# Tuning a minibinder against a Neisseria weaveri phage associated protein

The target was a phage associated protein from Neisseria weaveri, or possibly one domain of it.

Target sequence: MGFFDEATEYLKQMFDSANNTDDPGYLKPLAYMGMIYGLVDDAGYVIERLKRMESLEPNYQDDLERIYLLLKDTEVSQSAMVQAILAAKKLLAEKGLQIPTYSFGYSVEYDIFIELKMLCFETDVERLAEADESLSRLLVDMEESVDKNLINFNISCRPYNPSYGIGS

Its site centered on a helical stretch from Val125 to Glu143, which mixes hydrophobic side chains with charged ones such as Asp132, Glu133 and Arg137. Alongside lay strand residues, including Asn154 and Arg158, and a loop bearing Tyr110 and Asp111.

Starting binder sequence: MKKITEEEALEKMYEVFEAVVNDADEDEIDELIEEMVEAAKNKPRLLFNYLNLVELMKEAGDEDAEKLLNTYKRIVDLLKEREQ

The predicted pose of the binder on its target:
């Protein structure tokens, strides 16, 4: 099938085993990886465990837990999130876009929305805008065929900025 | 109740972008904003399409991105007013 399908299945197996450890050094990266692969319920459970252990950093806790709670309020299914993110990764790979990392975020100022930014080694605005339009069409189709609650979730393609967090 | 296609909604968005970037007459921009508001009510994901493009322009250092973001705020404010 593809590299992304195998990674998703491996990650699901890691969540199945997550109850065997209380190590924050393992659980924190697991929760983050789960979120960026769409395993939002599995990641949410780990986030709750980390909160009870008081192992979440203030800023990390605010962002990741907040995103999980917002997604839960939308009632989008974990299966739909997994499918949408997997389809988006495949679409970008078919366009030849390399994605070294991801950024999950949300906005409350302009309407609450939740966004996964796929940070690409591409800086050409026209190419990135074309990819964003293709992602939008994909998500509209999946709203119809998979879960209408995906309307509350955006996936976008952005240039990877090595100075992320500095002057951006 | 108007139904529009995804492509028709995107055309409304691009009309707003072009008018704002080219400093069109205020009455023209206001009319296009009204059309954008109606398009976004029909196709809510249009708001994501708008922000996606503005964010890309911002990352590229395009000075028009801030004007477009201010226009976005007007569109959202109008949408919120009309929810009541």
């Amino acid at each position: 099938m593809g590299f992304f399908d195998e990674a998703t299945e491996y990650l699901k197996q890691m969540f199945d085993s997550a109850n065997n450890t209380d190590d924050p050094g393992y659980l924190k990266p697991l929760a983050y990886m789960g979120m960026i692969y769409g395993l939002v319920d599995d990641a949410g459970y780990v986030i709750e465990r980390l909160k009870r252990m008081e192992s979440l950093e203030p800023n990390y806790q605010d962002d990741l837990e907040r995103i999980y709670l917002l997604l839960k309020d939308t009632e989008v299914s974990q299966s739909a999130m997994v499918q949408a993110i997997l389809a988006a990764k495949k679409l970008l790979a078919e366009k030849g876009l390399q994605i070294p990392t991801y950024s999950f975020g949300y906005s409350v100022e302009y309407d609450i929305f939740i966004e996964l930014k796929m940070l690409c080694f591409e800086t050409d605005v026209e190419r990135l805008a074309e990819a964003d339009e293709s992602l939008s069409r994909l998500l509209v189709d999946m709203e119809e065929s998979v879960d209408k609650n995906l309307i509350n979730f955006n996936i976008s393609c952005r240039p990877y900025n090595p100075s992320y967090g500095i002057g951006s | 109740m108007k139904k529009i296609t995804e492509e028709e909604a995107l055309e409304k968005m691009y009309e707003v972008f072009e008018a704002v970037v080219n400093d069109a007459d205020e009455d023209e921009i206001d009319e296009l904003i009204e059309e954008m508001v109606e398009a976004a009510k029909n196709k809510p994901r249009l708001l994501f399409n708008y922000l996606n493009l503005v964010e890309l322009m911002k990352e590229a250092g395009d000075e028009d991105a801030e004007k477009l973001l201010n226009t976005y705020k007007r569109i959202v404010d109008l949408l919120k007013e009309r929810e009541q």

This 84-residue minibinder met the site mainly through helix 3, with support from helices 1 and 4. Each variant was built from, and compared with, the best design so far, called the reference. All structures and binding outcomes were computed, and none was measured.

## 1. Leu53Ile

The Leu53Ile variant showed greatly reduced predicted binding. In the reference, this helix 3 leucine only grazed the target's Ala129, yet with isoleucine the binder could not be placed reliably. So light a contact does not explain the loss, though isoleucine's branching near the backbone may suit the helix less well. Leucine stayed.

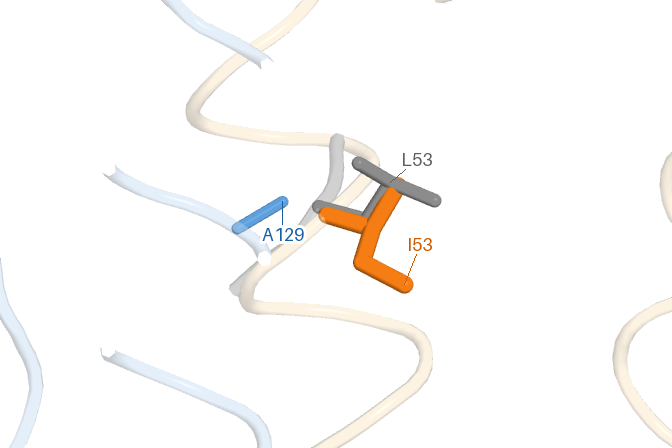
Leu53Ile beside target Ala129, with the old side chain gray, the new one orange and target residues blue, as in every close-up. In every panel, a dashed line is a polar contact in that particular model; the description keeps to bonds found in a majority of the models.

## 2. Glu55Lys

Within binder helix 3, the Glu55Lys swap left predicted affinity about the same. Both side chains rested against the target's Arg158. Lysine added a salt bridge to target Glu115, and binder Glu59 gained one to Arg158. However, lysine also put a positive charge near that arginine, which may have offset the gains. The swap was not kept.

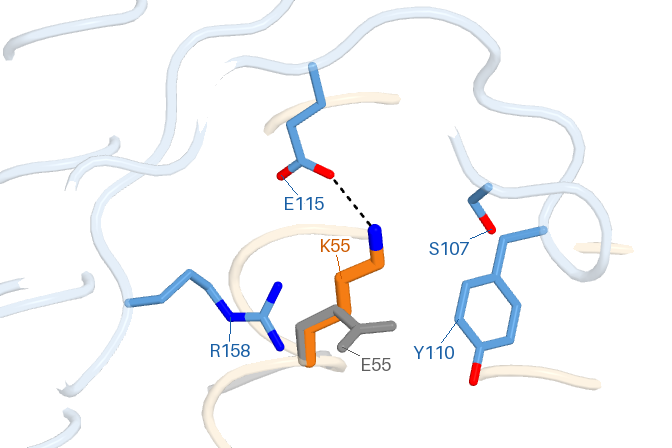
Glu55Lys with target Ser107, Tyr110, Glu115 and Arg158.

## 3. Glu6Leu and Glu55Gln

The computed binding call for Glu6Leu with Glu55Gln was a gain. In binder helix 1, Glu6 had touched the target's Val140, whereas leucine lay against its Ser136 and Arg137. In helix 3, Gln55 turned a packing contact with target Arg158 into a hydrogen bond. Either the nonpolar packing or the new bond could have helped. Both swaps entered the reference.

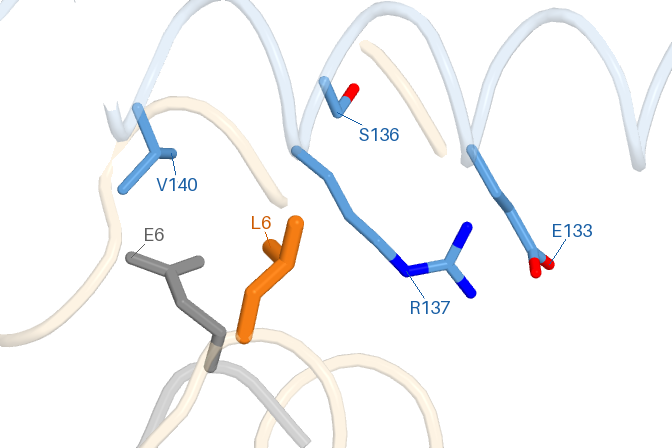
Glu6Leu with target Glu133, Ser136, Arg137 and Val140.

## 4. Asn49Tyr

Asn49Tyr, in helix 3, sharply weakened predicted affinity. Asparagine had hydrogen-bonded to the target's Ser136; tyrosine instead pressed against its Asp132 and Glu133. Binder helix 4 gained contacts with the target loop, but helix 1 lost some, including the hydrogen bond from Tyr14 to target Glu133. The large ring probably disturbed the fit of that neighboring helix, and the swap was dropped.

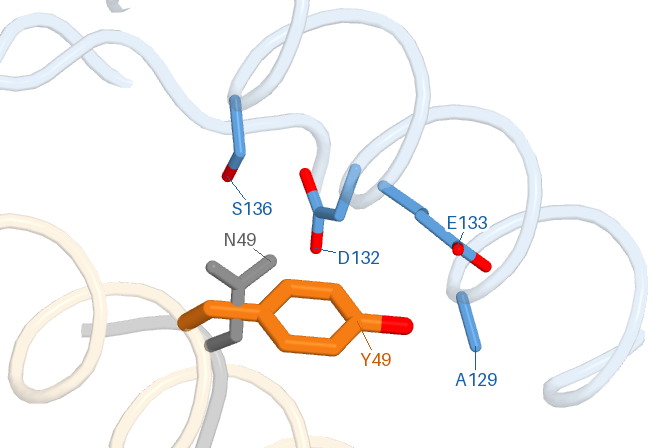
Asn49Tyr with target Ala129, Asp132, Glu133 and Ser136.

## 5. Asn52Glu

For modelled binding, Asn52Glu was very harmful. In the reference, this helix 3 asparagine sat lightly against the target's Asp132, Ser156 and Arg158. The variant gave no dependable complex, plausibly because a longer, negative side chain would crowd and repel Asp132. Asparagine was retained.

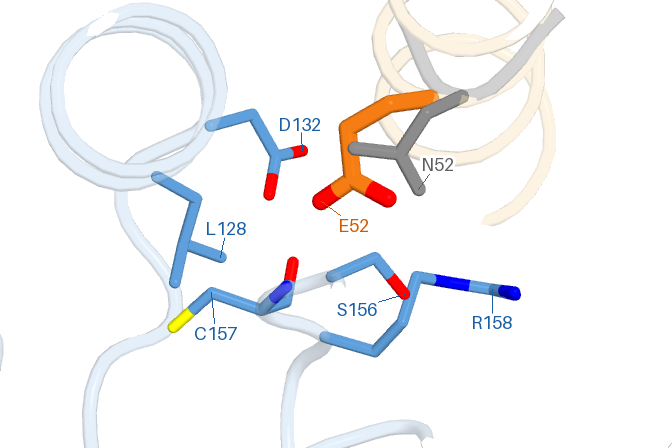
Asn52Glu, laid onto the reference pose, with target Leu128, Asp132, Ser156, Cys157 and Arg158.

## 6. Glu11Ser and Asn49Asp

The variant with Glu11Ser and Asn49Asp showed much weaker predicted binding. Binder Glu11, in helix 1, had no consistent target contact, while Asn49 had bonded to target Ser136. No credible binding arrangement emerged. Repulsion between Asp49 and the target's Asp132 and Glu133 was a likely cause, although the serine could have contributed. Neither swap was kept.

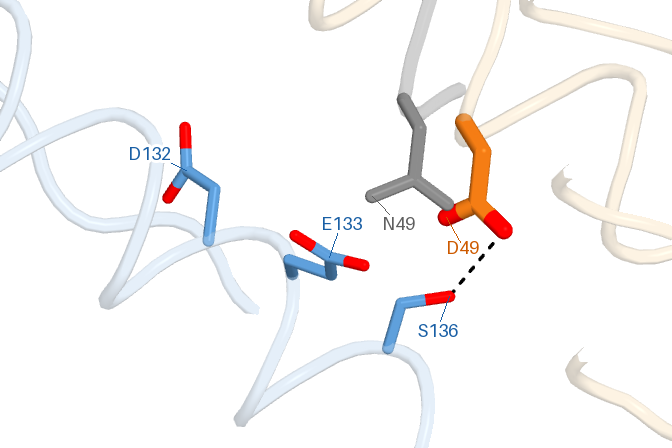
Asn49Asp with target Asp132, Glu133 and Ser136.

## 7. Leu51Phe and Leu56Asp

Within helix 3, Leu51Phe and Leu56Asp together greatly decreased the binder's expected affinity. Leu51 had touched the target's Tyr110, and Leu56 had nestled among its Val125, Leu128, Ala129 and Arg158. The variant's placement was uncertain. Burying a charge in that largely nonpolar patch would probably be costly, but the phenylalanine's effect could not be separated. The reference stood.

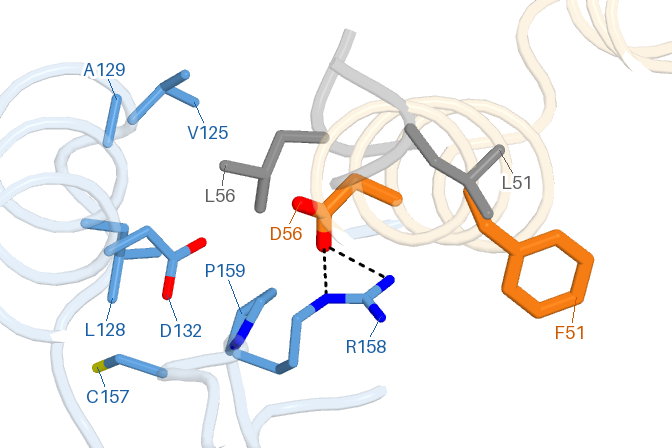
Leu56Asp and Leu51Phe with target residues including Val125, Leu128, Ala129 and Arg158.

## 8. Leu56Ala

The predicted binding call for Leu56Ala was essentially no change. Of leucine's partners on the target, alanine kept only Val125. Elsewhere, binder Asn52 gained a hydrogen bond to target Glu115, and binder Val76 met target Tyr110. Bulk at position 56 thus seemed dispensable, perhaps because other contacts compensated. The reference kept leucine.

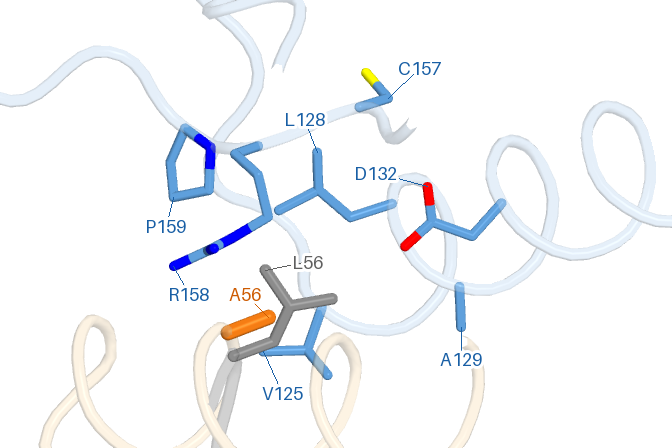
Leu56Ala with target residues including Val125, Leu128, Ala129 and Arg158.

## 9. Phe48Asn and Asn49His

Phe48Asn and Asn49His, neighbors in helix 3, together improved predicted affinity. Asn48 lay against target Asn154, as phenylalanine had. His49 gave up the hydrogen bond to target Ser136 for one to Asp132, and fitted against that residue and Glu133. Binder Asn52 also gained a bond to the backbone of target Cys157, while binder Leu6 and Leu69 lost some packing.

Histidine can donate a hydrogen bond and is smaller than tyrosine, which may suit this acidic spot. The credit still belonged to the pair, and both were carried forward.

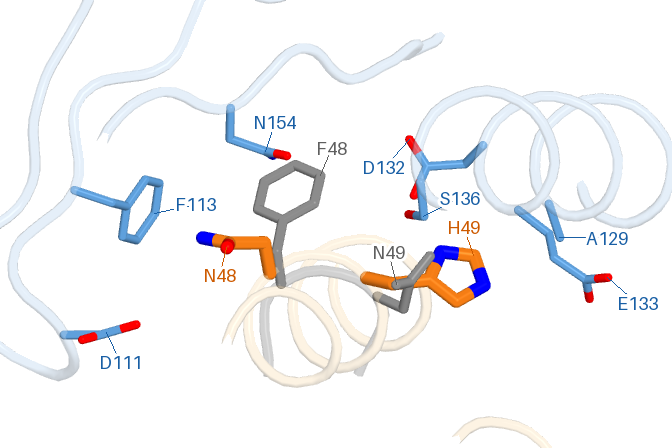
Phe48Asn and Asn49His with target residues including Phe113, Asp132, Glu133, Ser136 and Asn154.

## 10. Lys43Tyr

For computed binding, Lys43Tyr was beneficial. In the binder loop just before helix 3, both side chains leaned on target Val140, and with tyrosine, binder Leu10 also reached target Arg137. An aromatic ring probably covers a nonpolar valine better than a flexible, charged lysine does. This variant became the reference.

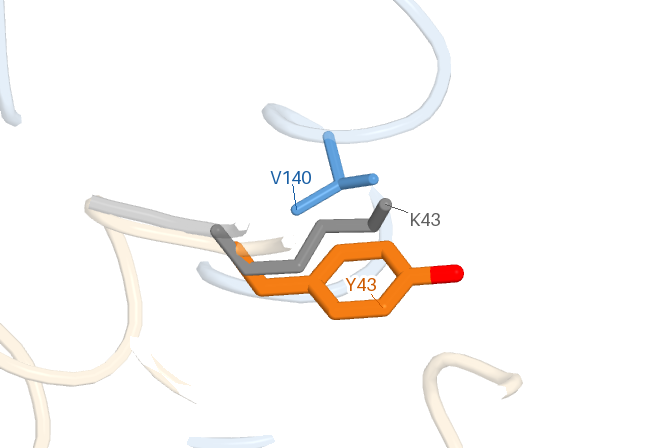
Lys43Tyr with target Val140.

## 11. Asn52Tyr and Lys80Tyr

The variant with Asn52Tyr and Lys80Tyr showed far poorer predicted binding. By now, binder Asn52 hydrogen-bonded to the target's Asp132, Arg158 and Cys157 backbone, whereas Lys80 in helix 4 merely brushed the target's Tyr110 and Asp111. The variant could not be positioned with confidence. Breaking the asparagine's network seemed the likelier cause, and both swaps were discarded.

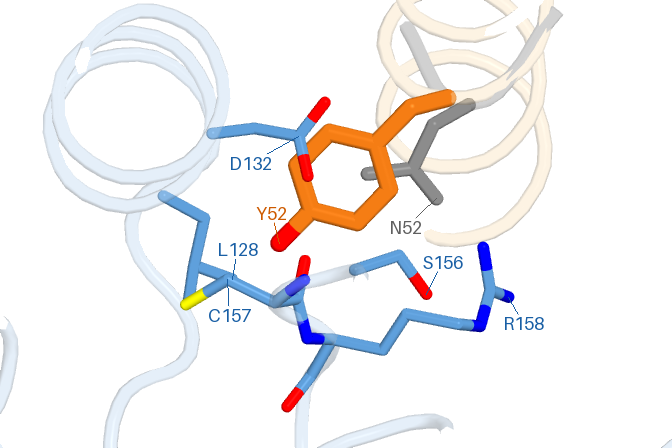
Asn52Tyr, laid onto the reference pose, with target Leu128, Asp132, Ser156, Cys157 and Arg158.

## 12. Gln55Glu and Lys80Phe

Within the binder, Gln55Glu with Lys80Phe did not appreciably alter predicted affinity. Position 55 only skimmed target Arg158 before and after. Phe80 made fuller contact with the target's Tyr110 and Asp111 than lysine had, without net benefit. Unless the effects cancelled, neither position mattered much here. The reference was unchanged.

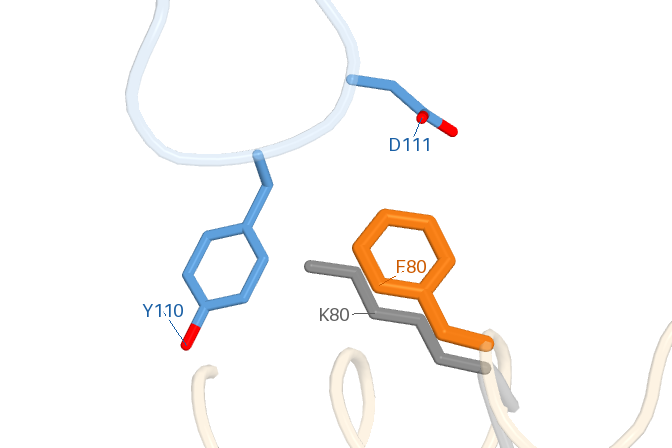
Lys80Phe with target Tyr110 and Asp111.

## 13. Asn52Phe and Lys80Phe

The computed binding call for Asn52Phe with Lys80Phe was a large loss. Phe52 touched the target's Leu128, Asp132, Arg158 and Pro159 but could not make asparagine's hydrogen bonds. The binder shifted, and its Leu10 and Tyr14 lost packing on the target helix. Phe80 met the target loop as in variant 12, where it had been tolerated, which pointed to position 52 as the problem. Neither swap was adopted.

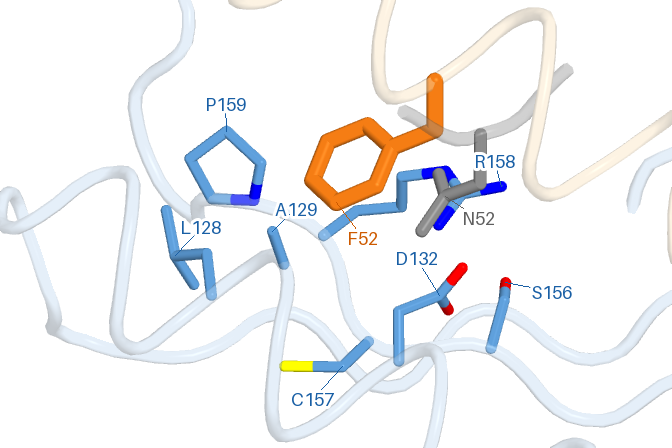
Asn52Phe with target residues including Leu128, Asp132, Arg158 and Pro159.

## 14. His49Asp and Lys73Met

His49Asp with Lys73Met severely weakened expected affinity. Binder His49 had bonded to target Asp132, while Lys73 in helix 4 scarcely reached target Tyr110. As in variant 6, a design carrying Asp49 yielded no reliable complex. That strengthened the case for charge repulsion, although aspartate was never tried alone there. The reference stayed.

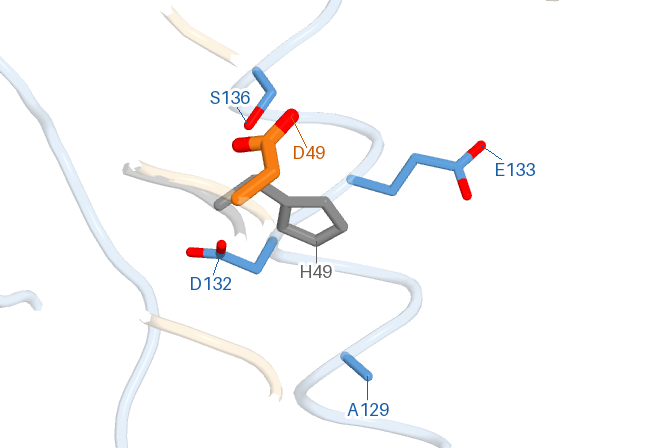
His49Asp, laid onto the reference pose, with target Ala129, Asp132, Glu133 and Ser136.

## 15. Leu10Asn and Leu56Gln

For predicted binding, Leu10Asn with Leu56Gln was highly damaging. In helix 1, Leu10 had lain along the target's Glu133 and Arg137; in helix 3, Leu56 had covered the target's Leu128 and Pro159. With polar amides at both positions, the binder's placement became unclear. Since alanine had been tolerated at 56, added polarity there or lost packing at 10 might have been responsible. Both leucines were retained.

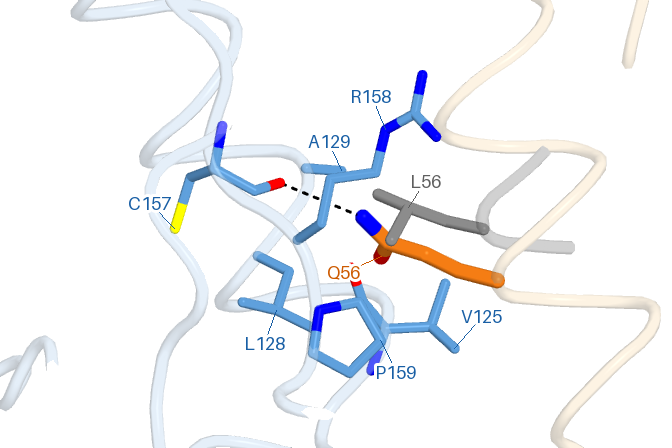
Leu56Gln with target Val125, Leu128, Ala129, Cys157, Arg158 and Pro159.

## 16. His49Asn and Lys73Phe

The variant with His49Asn and Lys73Phe showed reduced predicted binding. Asn49 hydrogen-bonded to the target's Asp132 and Ser136 but lacked histidine's packing, while Phe73 settled more fully on target Tyr110 than lysine had. Binder Leu6, Leu10 and Arg45 lost contacts along the target helix, though Leu56 gained packing. This fitted a useful role for the histidine ring, without ruling out a cost from Phe73. The swaps were not kept.

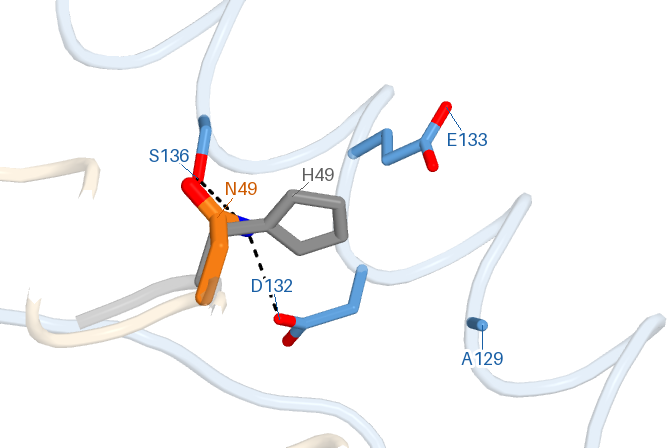
His49Asn with target Ala129, Asp132, Glu133 and Ser136.

## The resulting design

The best design was variant 10, which carried Glu6Leu, Lys43Tyr, Phe48Asn, Asn49His and Glu55Gln. Its predicted binding was far better than the starting binder's, and its interface was modelled with confidence.

Final binder sequence: MKKITLEEALEKMYEVFEAVVNDADEDEIDELIEEMVEAAKNYPRLLNHYLNLVQLMKEAGDEDAEKLLNTYKRIVDLLKEREQ

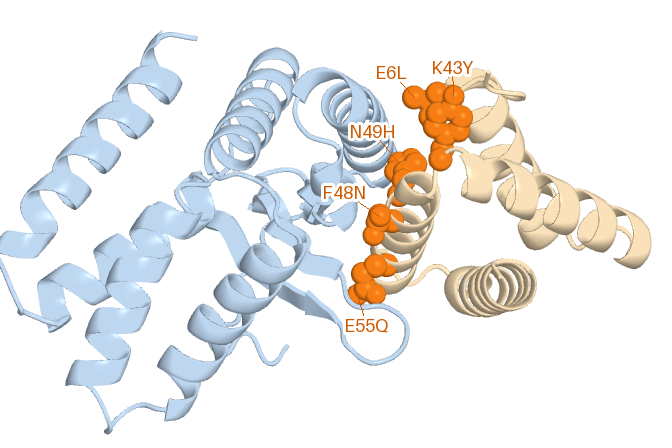
The whole final complex, with the target pale blue, the binder pale orange and side chains that differ from the start as orange spheres.

## What this target wants from a binder

The predictions favored a polar center on binder helix 3. Position 52 did best as asparagine, linking the target's Asp132, Arg158 and Cys157 backbone. Position 49 did best as histidine, introduced together with Asn48 and facing the target's Asp132 and Glu133. Binder Arg45, Glu7 and Glu59 formed salt bridges with target Glu143, Arg137 and Arg158 respectively, but were never varied.

Around that center, the predictions favored nonpolar packing: Tyr43 on target Val140 and, on the weaker evidence of paired swaps, Leu6 and Leu10 along the target helix. Binder position 56 accepted leucine or alanine, and position 53 preferred leucine to isoleucine. Position 55 was permissive, while variants with new aromatic residues at 73 or 80 brought no predicted gain.

The modelled outcomes argued against acidic side chains at binder positions 49 and 52, tyrosine at either, and phenylalanine at 52. Less certainly, they also disfavored polar replacements at 10 and 56.